A designed minibinder against Ligilactobacillus dUTPase

The starting design is a 74-residue minibinder that lays its second helix, and the loop after it, against dUTPase from Ligilactobacillus. Every structure and binding effect described here is a computational prediction, with nothing measured.

Target sequence: MKVNEMSVIARHAMLPSYISMANFSERERQAALYTDLSLSVSELFLEVQSDKSQVILDKFCNSVCRFLLVASSQNLLDKFLLDKIQFAQFKNKWASKSFNTVYLIMEQQILNAYFKHQMDDLIHAWHMLLKFGAVDLRFSEEEIEDRFFQLFSK

Starting design: NDDEDSDDSSDRLIKQLKQQFPDADIDVRFDILEILFEGDEDTEENLRKLVEPNASEEDAQEMMKMLRAYLASQ

Computed backbone of the complex, before any changes:
């Protein structure tokens, strides 16, 4: 996956915060980045049982974008890199029997990264998102990349 | 070592796995949480399918022993 290129695009997209504060510190900026990530994942999971595959893909790509913004802010982008072989290996993972469980674990890991500085949790939540998209939502790597570039390069 | 408020047995299990198997992939340790949380009759088989391809035969056997003990305690 073109994670480095996608990260540059994500930073230049200048996406607005879900909760806007007039003035905030670096600490508030970090809180906003994690909040935006958590809410983007929530928006995705509100949509995942609809018939609207394009809307699901758009919300999935938004969560990818928000993950890359958090990874960049934590100087963790090198830990988010994966090649085509690594992405293909997600397809060997089991299909989830519970989307509620996927959602709850992802949110727990995002919050563990924020409150407890457990960056391994953030990296695993990133892999959970990609696996969920590839296995449970059946998006190809190409579909994800192409739609990401279409949405955020404008 | 400061876990005054921690009584989460799954957190203890993940810390044990990290301590005993430091070379295991991050995904192996945390994917275990997803399988345990789903908690159905296929749980042990799904754990084995996750662990065996991603560890040495000896480490996989030790991991599965820990996981069976955890399941028995639930």
């Amino acid at each position: 996956m073109k994670v480095n290129e996608m990260s540059v695009i994500a930073r230049h997209a200048m996406l607005p915060s879900y909760i806007s504060m007039a003035n905030f510190s670096e600490r508030e900026r970090q809180a906003a980045l994690y909040t935006d990530l958590s809410l983007s994942v929530s928006e995705l999971f509100l949509e995942v049982q609809s018939d609207k595959s394009q809307v699901i893909l758009d919300k999935f790509c938004n969560s990818v974008c928000r993950f890359l913004l958090v990874a960049s802010s934590q100087n963790l982008l090198d830990k988010f890199l994966l090649d085509k072989i690594q992405f293909a290996q997600f397809k060997n993972k089991w299909a989830s029997k519970s989307f509620n469980t996927v959602y709850l674990i992802m949110e727990q890991q995002i919050l563990n990264a924020y409150f407890k500085h457990q960056m391994d949790d953030l990296i695993h939540a990133w892999h959970m998102l990609l696996k969920f998209g590839a296995v449970d939502l059946r998006f190809s790597e190409e579909e994800i990349e192409d739609r990401f570039f279409q949405l955020f390069s404008k | 070592n400061d876990d005054e408020d921690s009584d989460d047995s799954s957190d203890r299990l993940i810390k044990q796995l990290k301590q005993q198997f430091p070379d295991a992939d991050i995904d192996v340790r945390f994917d275990i949480l997803e399988i345990l949380f789903e908690g159905d009759e296929d749980t042990e088989e799904n754990l084995r399918k996750l662990v065996e391809p991603n560890a040495s035969e000896e480490d996989a056997q030790e991991m599965m022993k820990m996981l069976r003990a955890y399941l028995a305690s639930q």

Below, residues numbered above 74 are the target's, and the rest are the binder's. The early part of helix 2 meets a target helix bearing Asp120, Asp121, His124 and His127. Its middle rests on the target's Trp94 and Ile105, and the acidic stretch that follows reaches the target loop at Ser96 and Lys97. Each design is made from the template, the best design so far, and compared with it.

Design 1. E34K, F37M and E38T alter helix 2, where Glu34 packs on Trp94 and Ile105, Phe37 on Ile105, and Glu38 hydrogen-bonds to Ser96 and the Lys97 backbone. Introducing them sharply lowers predicted affinity. No reliable pose emerges. Removing acids and adding a lysine near the target's lysines may be unfavorable.

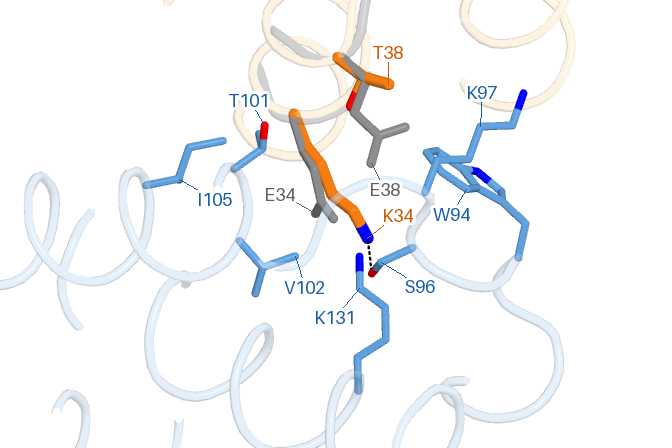
E34K and E38T near the target's Trp94, Ser96, Lys97 and Ile105, with old side chains gray, new ones orange and target residues blue. Here and below, any dashes link polar atoms that lie close in one sampled model; the description keeps to bonds found in a majority of the models.

Design 2. D27T and F30R replace Asp27, which pairs with Lys93 and hydrogen-bonds to His127, and Phe30, which lies against Asp120, Asp121 and His124. They may render the binder much less potent, as modelled. Its placement becomes uncertain, suggesting that arginine's attraction to the target's aspartates cannot offset what is lost.

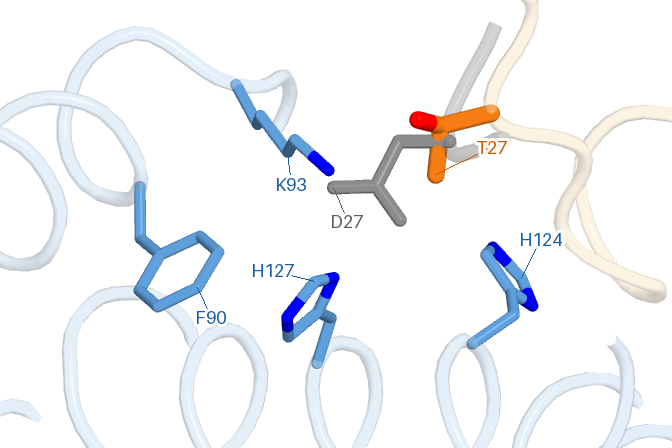
D27T, laid onto the earlier design's pose, near the target's Lys93, His124 and His127.

Design 3. The replacements are D27V, F37Y and D40E, at the His127 hydrogen bond, the Ile105 contact and a loop salt bridge to Lys97, respectively. The predicted outcome for binding is a steep decline. No pose is dependable. Valine, unable to keep Asp27's polar interactions, is the least conservative change and a plausible cause.

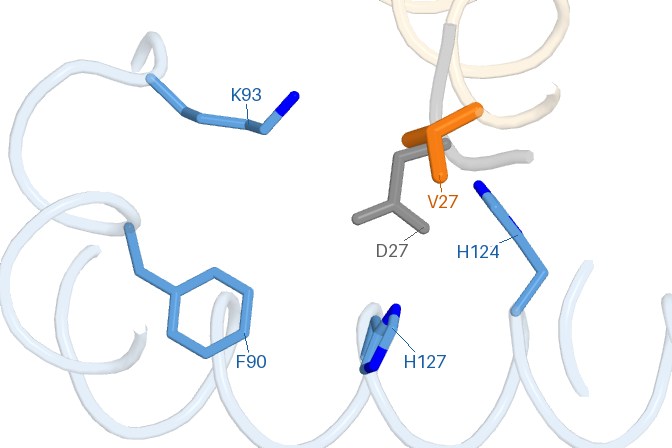
D27V near the target's Lys93, His124 and His127.

Design 4. R29F and D40R replace the salt-bridge partners of Asp120 and Lys97, respectively. This variant shows a loss in computed affinity. Phe29 makes no lasting contact, Arg40 merely rests against Lys97, and the Lys18–Asp120 and Asp27–Lys93 bridges also disappear. Poorer charge pairing is the likely reason.

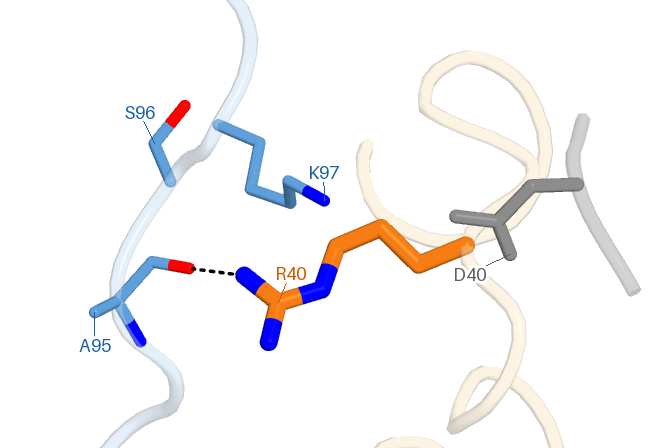
D40R beside the target's Ala95, Ser96 and Lys97.

Design 5. D27H and F30Y change the helix 2 residues that lie against His124, with Asp27 also reaching Lys93 and His127. Introducing them lowers predicted affinity. His27 keeps a hydrogen bond to His127, and Tyr30 adds one to Asp121. These may not repay the lost bridges from position 27 to Lys93 and from Lys18 to Asp120.

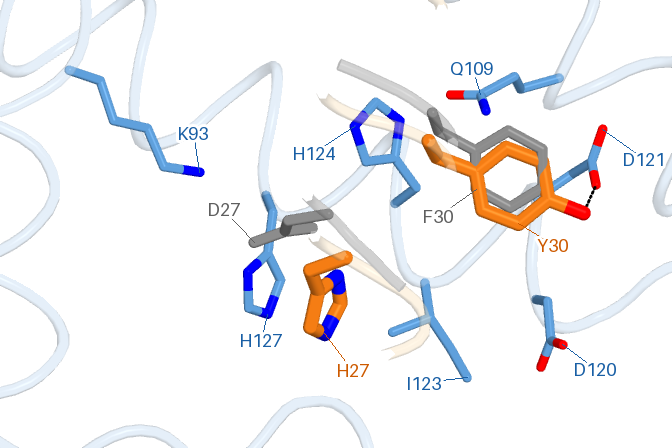
D27H and F30Y among the target's Lys93, Asp121, His124 and His127.

Design 6. D27V and D31G remove both aspartates paired with Lys93; Asp31 also touches Trp94 and hydrogen-bonds to His124. They may render the binder far less potent in the prediction. The model cannot place it reliably. Lys93 presumably loses its partners, and glycine may loosen the helix.

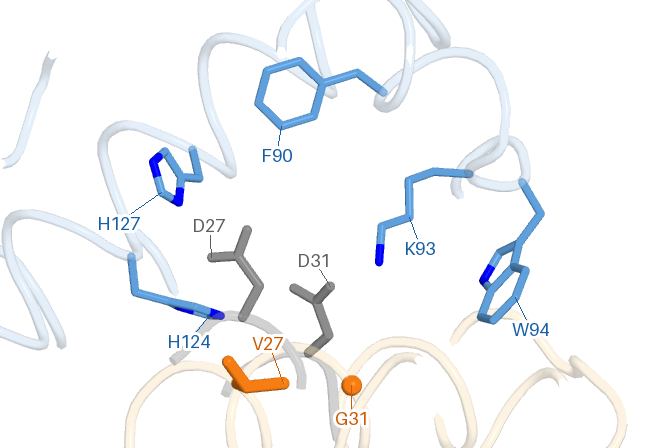
D27V and D31G near the target's Lys93, Trp94, His124 and His127.

Design 7. The replacements are F30G, E38G and L50Y. Phe30 covers His124 and nearby aspartates, Glu38 holds the target loop, and Leu50 in helix 3 grazes Trp94. The computed outcome for binding is a large decline. No clear pose results, probably because the glycines strip away contacts and destabilize helix 2.

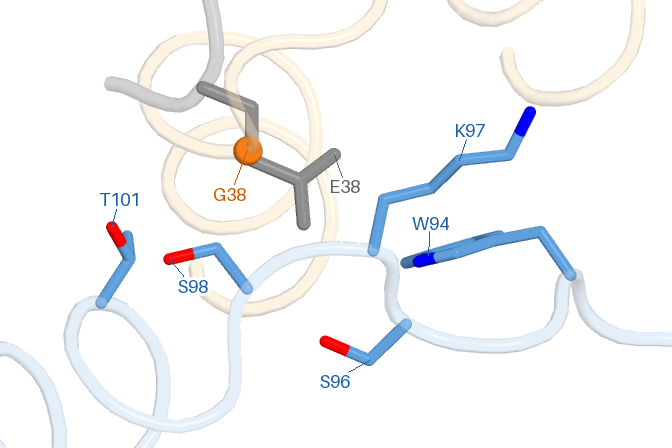
E38G near the target's Ser96, Lys97, Ser98 and Thr101.

Design 8. F30T and I35W change the helix 2 residues lying against His124 and Trp94, respectively. This variant shows a heavy loss in predicted affinity. Its docking is unresolved. Threonine may be too short to fill Phe30's place, or tryptophan too bulky beside Trp94.

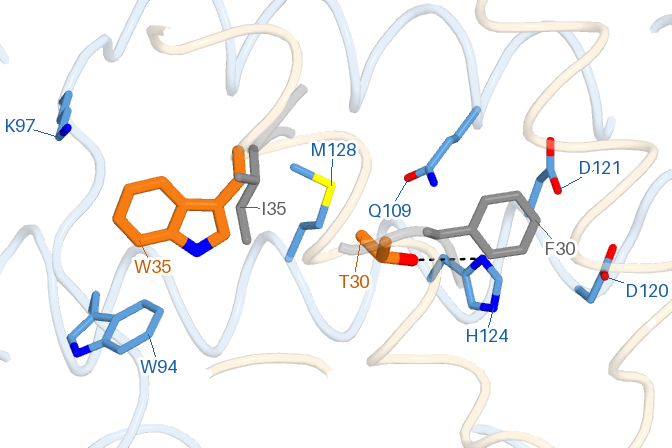
F30T and I35W near the target's Trp94, Asp120, Asp121 and His124.

Design 9. L33M, K49N and A55V are peripheral: Leu33 in helix 2 just brushes Ile105, while Lys49 in helix 3 and Ala55 in a loop make no steady contact. Introducing them raises predicted affinity, and this becomes the template. None of the new residues holds the target. Glu38 gains packing on Ser96 and Asn46 on Trp94, while the Lys18–Asp120 bridge goes, so the benefit may be an indirect change in seating.

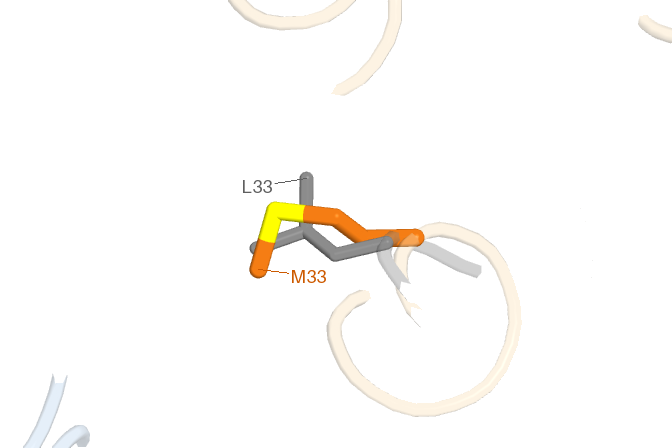
L33M, with no target residue close enough to be drawn.

Design 10. D27S and I35L replace Asp27, now contacting His124 and His127, and Ile35, which packs on Trp94. They may render the binder less potent, by the computation. Leu35 still meets Trp94, but Ser27 loses hold of the target, making the missing histidine contacts the likelier cause.

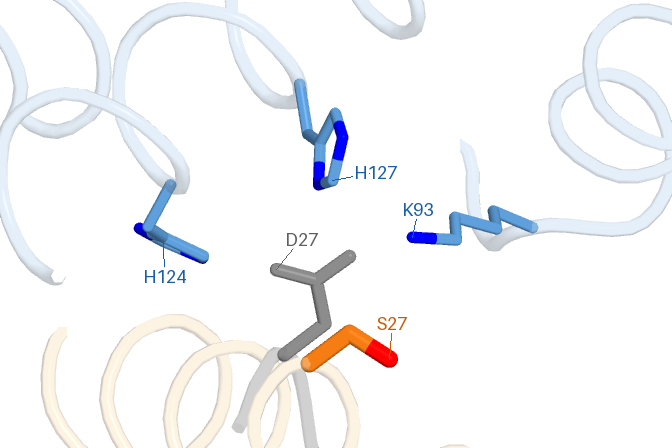
D27S near the target's Lys93, His124 and His127.

Design 11. The replacements are D27E and D40I, at the His127 hydrogen bond and the loop's bridge to Lys97. The predicted outcome for binding is a severe decline. No trustworthy pose is found. Glutamate keeps the charge but may be too long here, though isoleucine in the loop could equally be responsible.

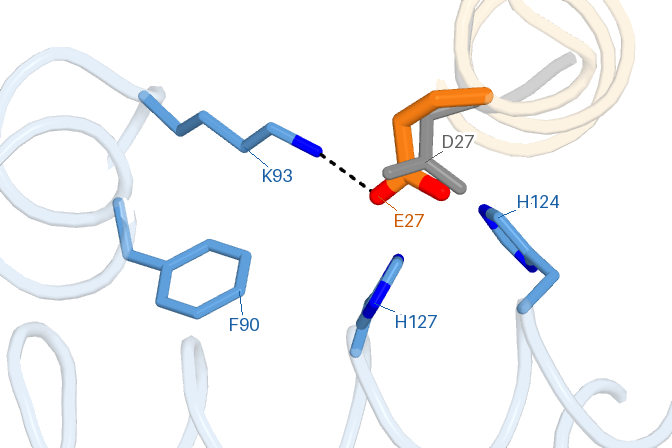
D27E near the target's Lys93, His124 and His127.

Design 12. I26S and P53S replace Ile26, which lies against Asp120 early in helix 2, and Pro53 in helix 3, which has no steady target contact. This variant shows a gain in computed affinity and becomes the template. Ser26 only grazes Asp120 and Ser53 makes no contact, so contacts explain little. Serine may suit the acidic neighbor better, or losing proline may ease helix 3.

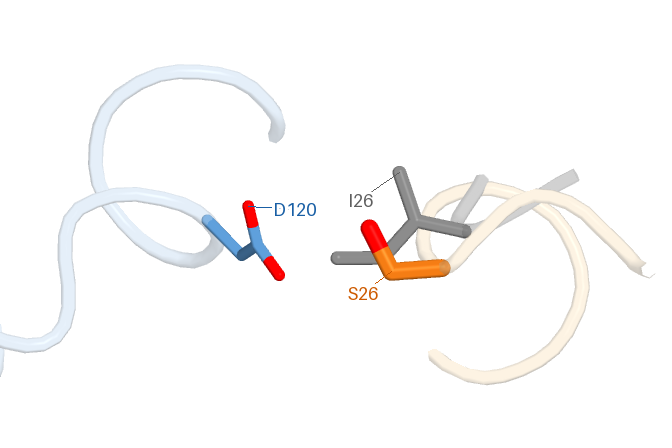
I26S beside the target's Asp120.

Design 13. F30M, E34R and E41D change Phe30 against His124, Glu34 against Trp94 and Ile105, and the loop residue Glu41, which has no lasting contact. Introducing them greatly lowers predicted affinity. The binder has no settled pose. As in design 1, a positive charge at position 34 is a suspect, though it is not tested alone.

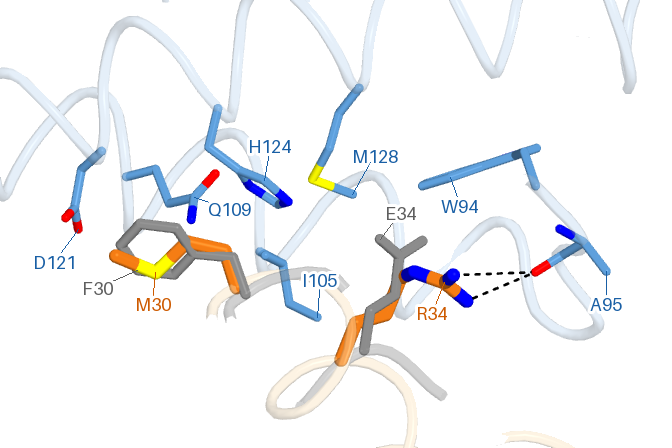
E34R and F30M near the target's Trp94, Ile105, His124 and Met128.

Design 14. E34I, I35F and D42Q replace Glu34 and Ile35, both on Trp94, and the loop's Asp42, paired with Lys97. They may render the binder much less potent, as modelled. Ile34 meets Ile105 and Met128 but leaves Trp94, which Phe35 still touches. Gln42 loses Lys97 and Glu38 loses Ser96, suggesting that added hydrophobic bulk does not make up for these polar contacts.

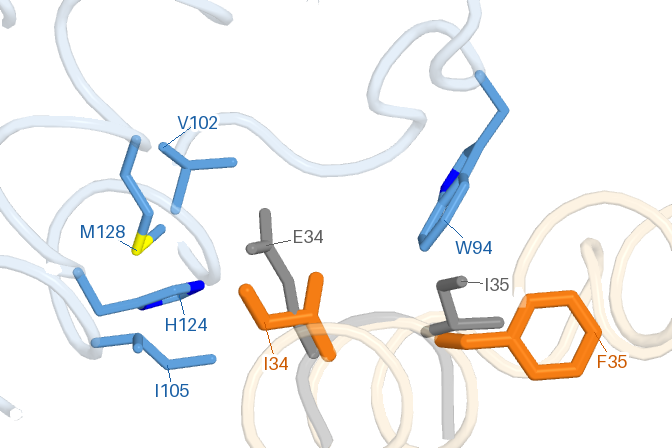
E34I and I35F near the target's Trp94, Ile105 and Met128.

Design 15. The replacements are E34Q, on Trp94 and Ile105, and E38V, at the hydrogen bonds to Ser96 and the Lys97 backbone. The computed outcome for binding is a decline. Gln34 keeps its packing and adds Met128, while Val38 touches only Thr101. The lost hydrogen bonds are the likely cost, perhaps along with the lost negative charge.

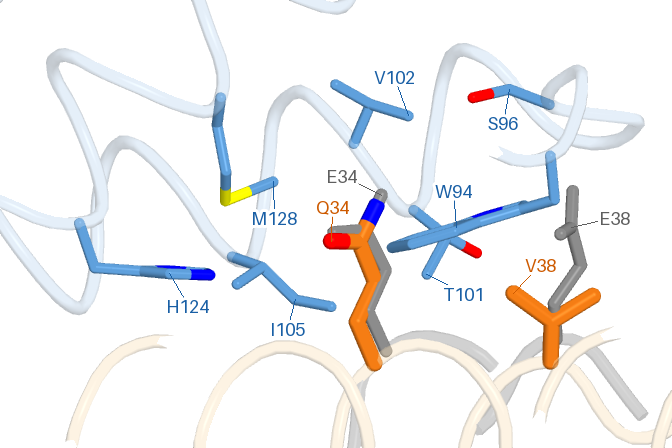
E34Q and E38V near the target's Trp94, Ser96, Thr101 and Ile105.

Design 16. F30W and I35V enlarge the residue on Asp120, Asp121 and His124 and shorten the one on Trp94. This variant shows a large loss in predicted affinity. Trp30 trades Asp120 for Gln109, and Val35 still reaches Trp94. The bigger ring may fit poorly, though the contacts hardly explain so large a drop.

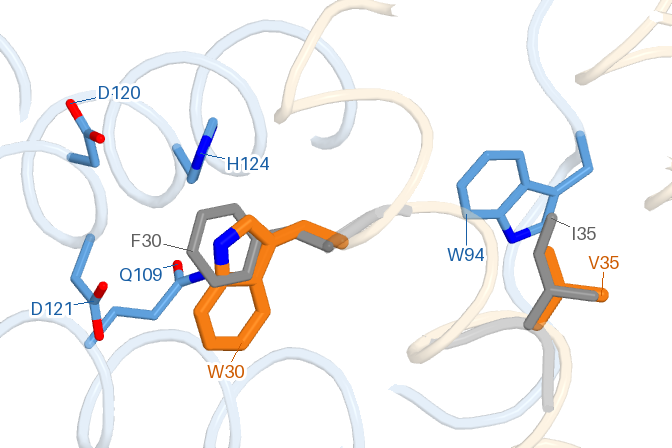
F30W and I35V near the target's Trp94, Gln109, Asp121 and His124.

Design 17. F30M and D40A replace Phe30, on Asp120, Asp121 and His124, and the loop's Asp40, bridged to Lys97. Introducing them raises predicted affinity, giving a new template. Met30 keeps the same neighbors, and Ala40 rests on Lys97. Ser26 now hydrogen-bonds to Asp120, and Asp31 gains a backbone hydrogen bond with His124. Flexible methionine may let the helix settle closer, which points to the other replacements as the problem in design 13.

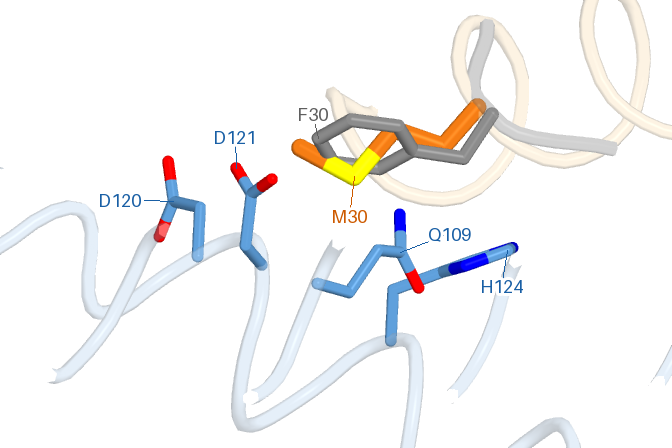
F30M among the target's Gln109, Asp120, Asp121 and His124.

Design 18. E34R, F37Y and E41D replace Glu34, now on Trp94, Ile105 and Met128, Phe37 on Thr101 and Ile105, and the noncontacting Glu41. They may render the binder far less potent in the prediction. Arg34 keeps its packing but approaches the target's Lys131, and Tyr37 only skims its neighbors. Charge repulsion and looser packing are the likely reasons.

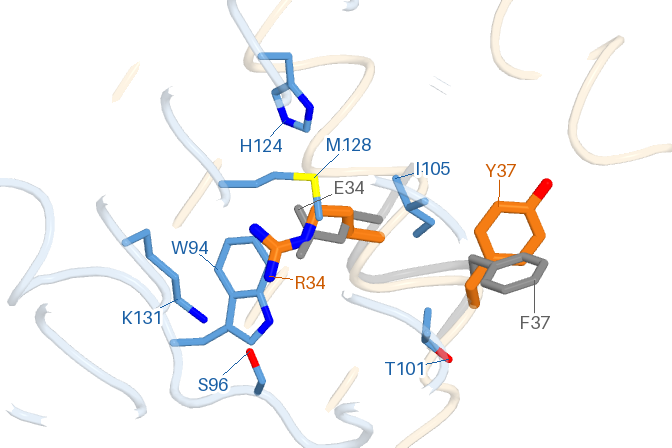
E34R and F37Y near the target's Trp94, Thr101, Ile105 and Lys131.

The best design overall is design 17, which carries I26S, F30M, L33M, D40A, K49N, P53S and A55V. It is predicted to bind far better than the start, with a confidently modelled interface.

Final design: NDDEDSDDSSDRLIKQLKQQFPDADSDVRMDIMEILFEGAEDTEENLRNLVESNVSEEDAQEMMKMLRAYLASQ

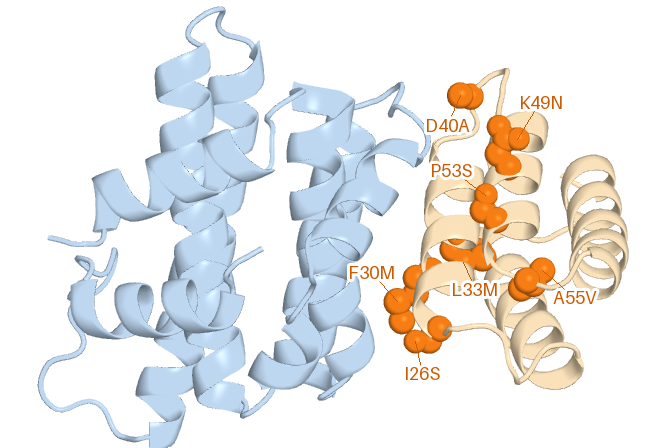
The final complex, with the target pale blue, the binder pale orange and side chains that differ from the start as orange spheres.

The predictions favor an acidic helix 2 with moderately sized hydrophobic side chains. Binder Asp27 hydrogen-bonds to the target's His127, Asp31 engages Lys93, Trp94 and His124, and Glu34 lies across Trp94, Ile105 and Met128. Glu38 hydrogen-bonds to Ser96 and the loop backbone, and Asp42 pairs with Lys97. Every design replacing one of these acids fares worse, whereas Asp40 can give way to alanine.

Between the acids, the predictions favor methionine or phenylalanine at 30 against His124, isoleucine at 35 on Trp94, and phenylalanine at 37 on Thr101 and Ile105. A small polar residue at 26 appears to suit Asp120. They disfavor positive charge at 34 or 40, glycine in the contact helix, and larger aromatics at 30, 35 or 37. Since every design combines replacements, each single-position preference remains an inference.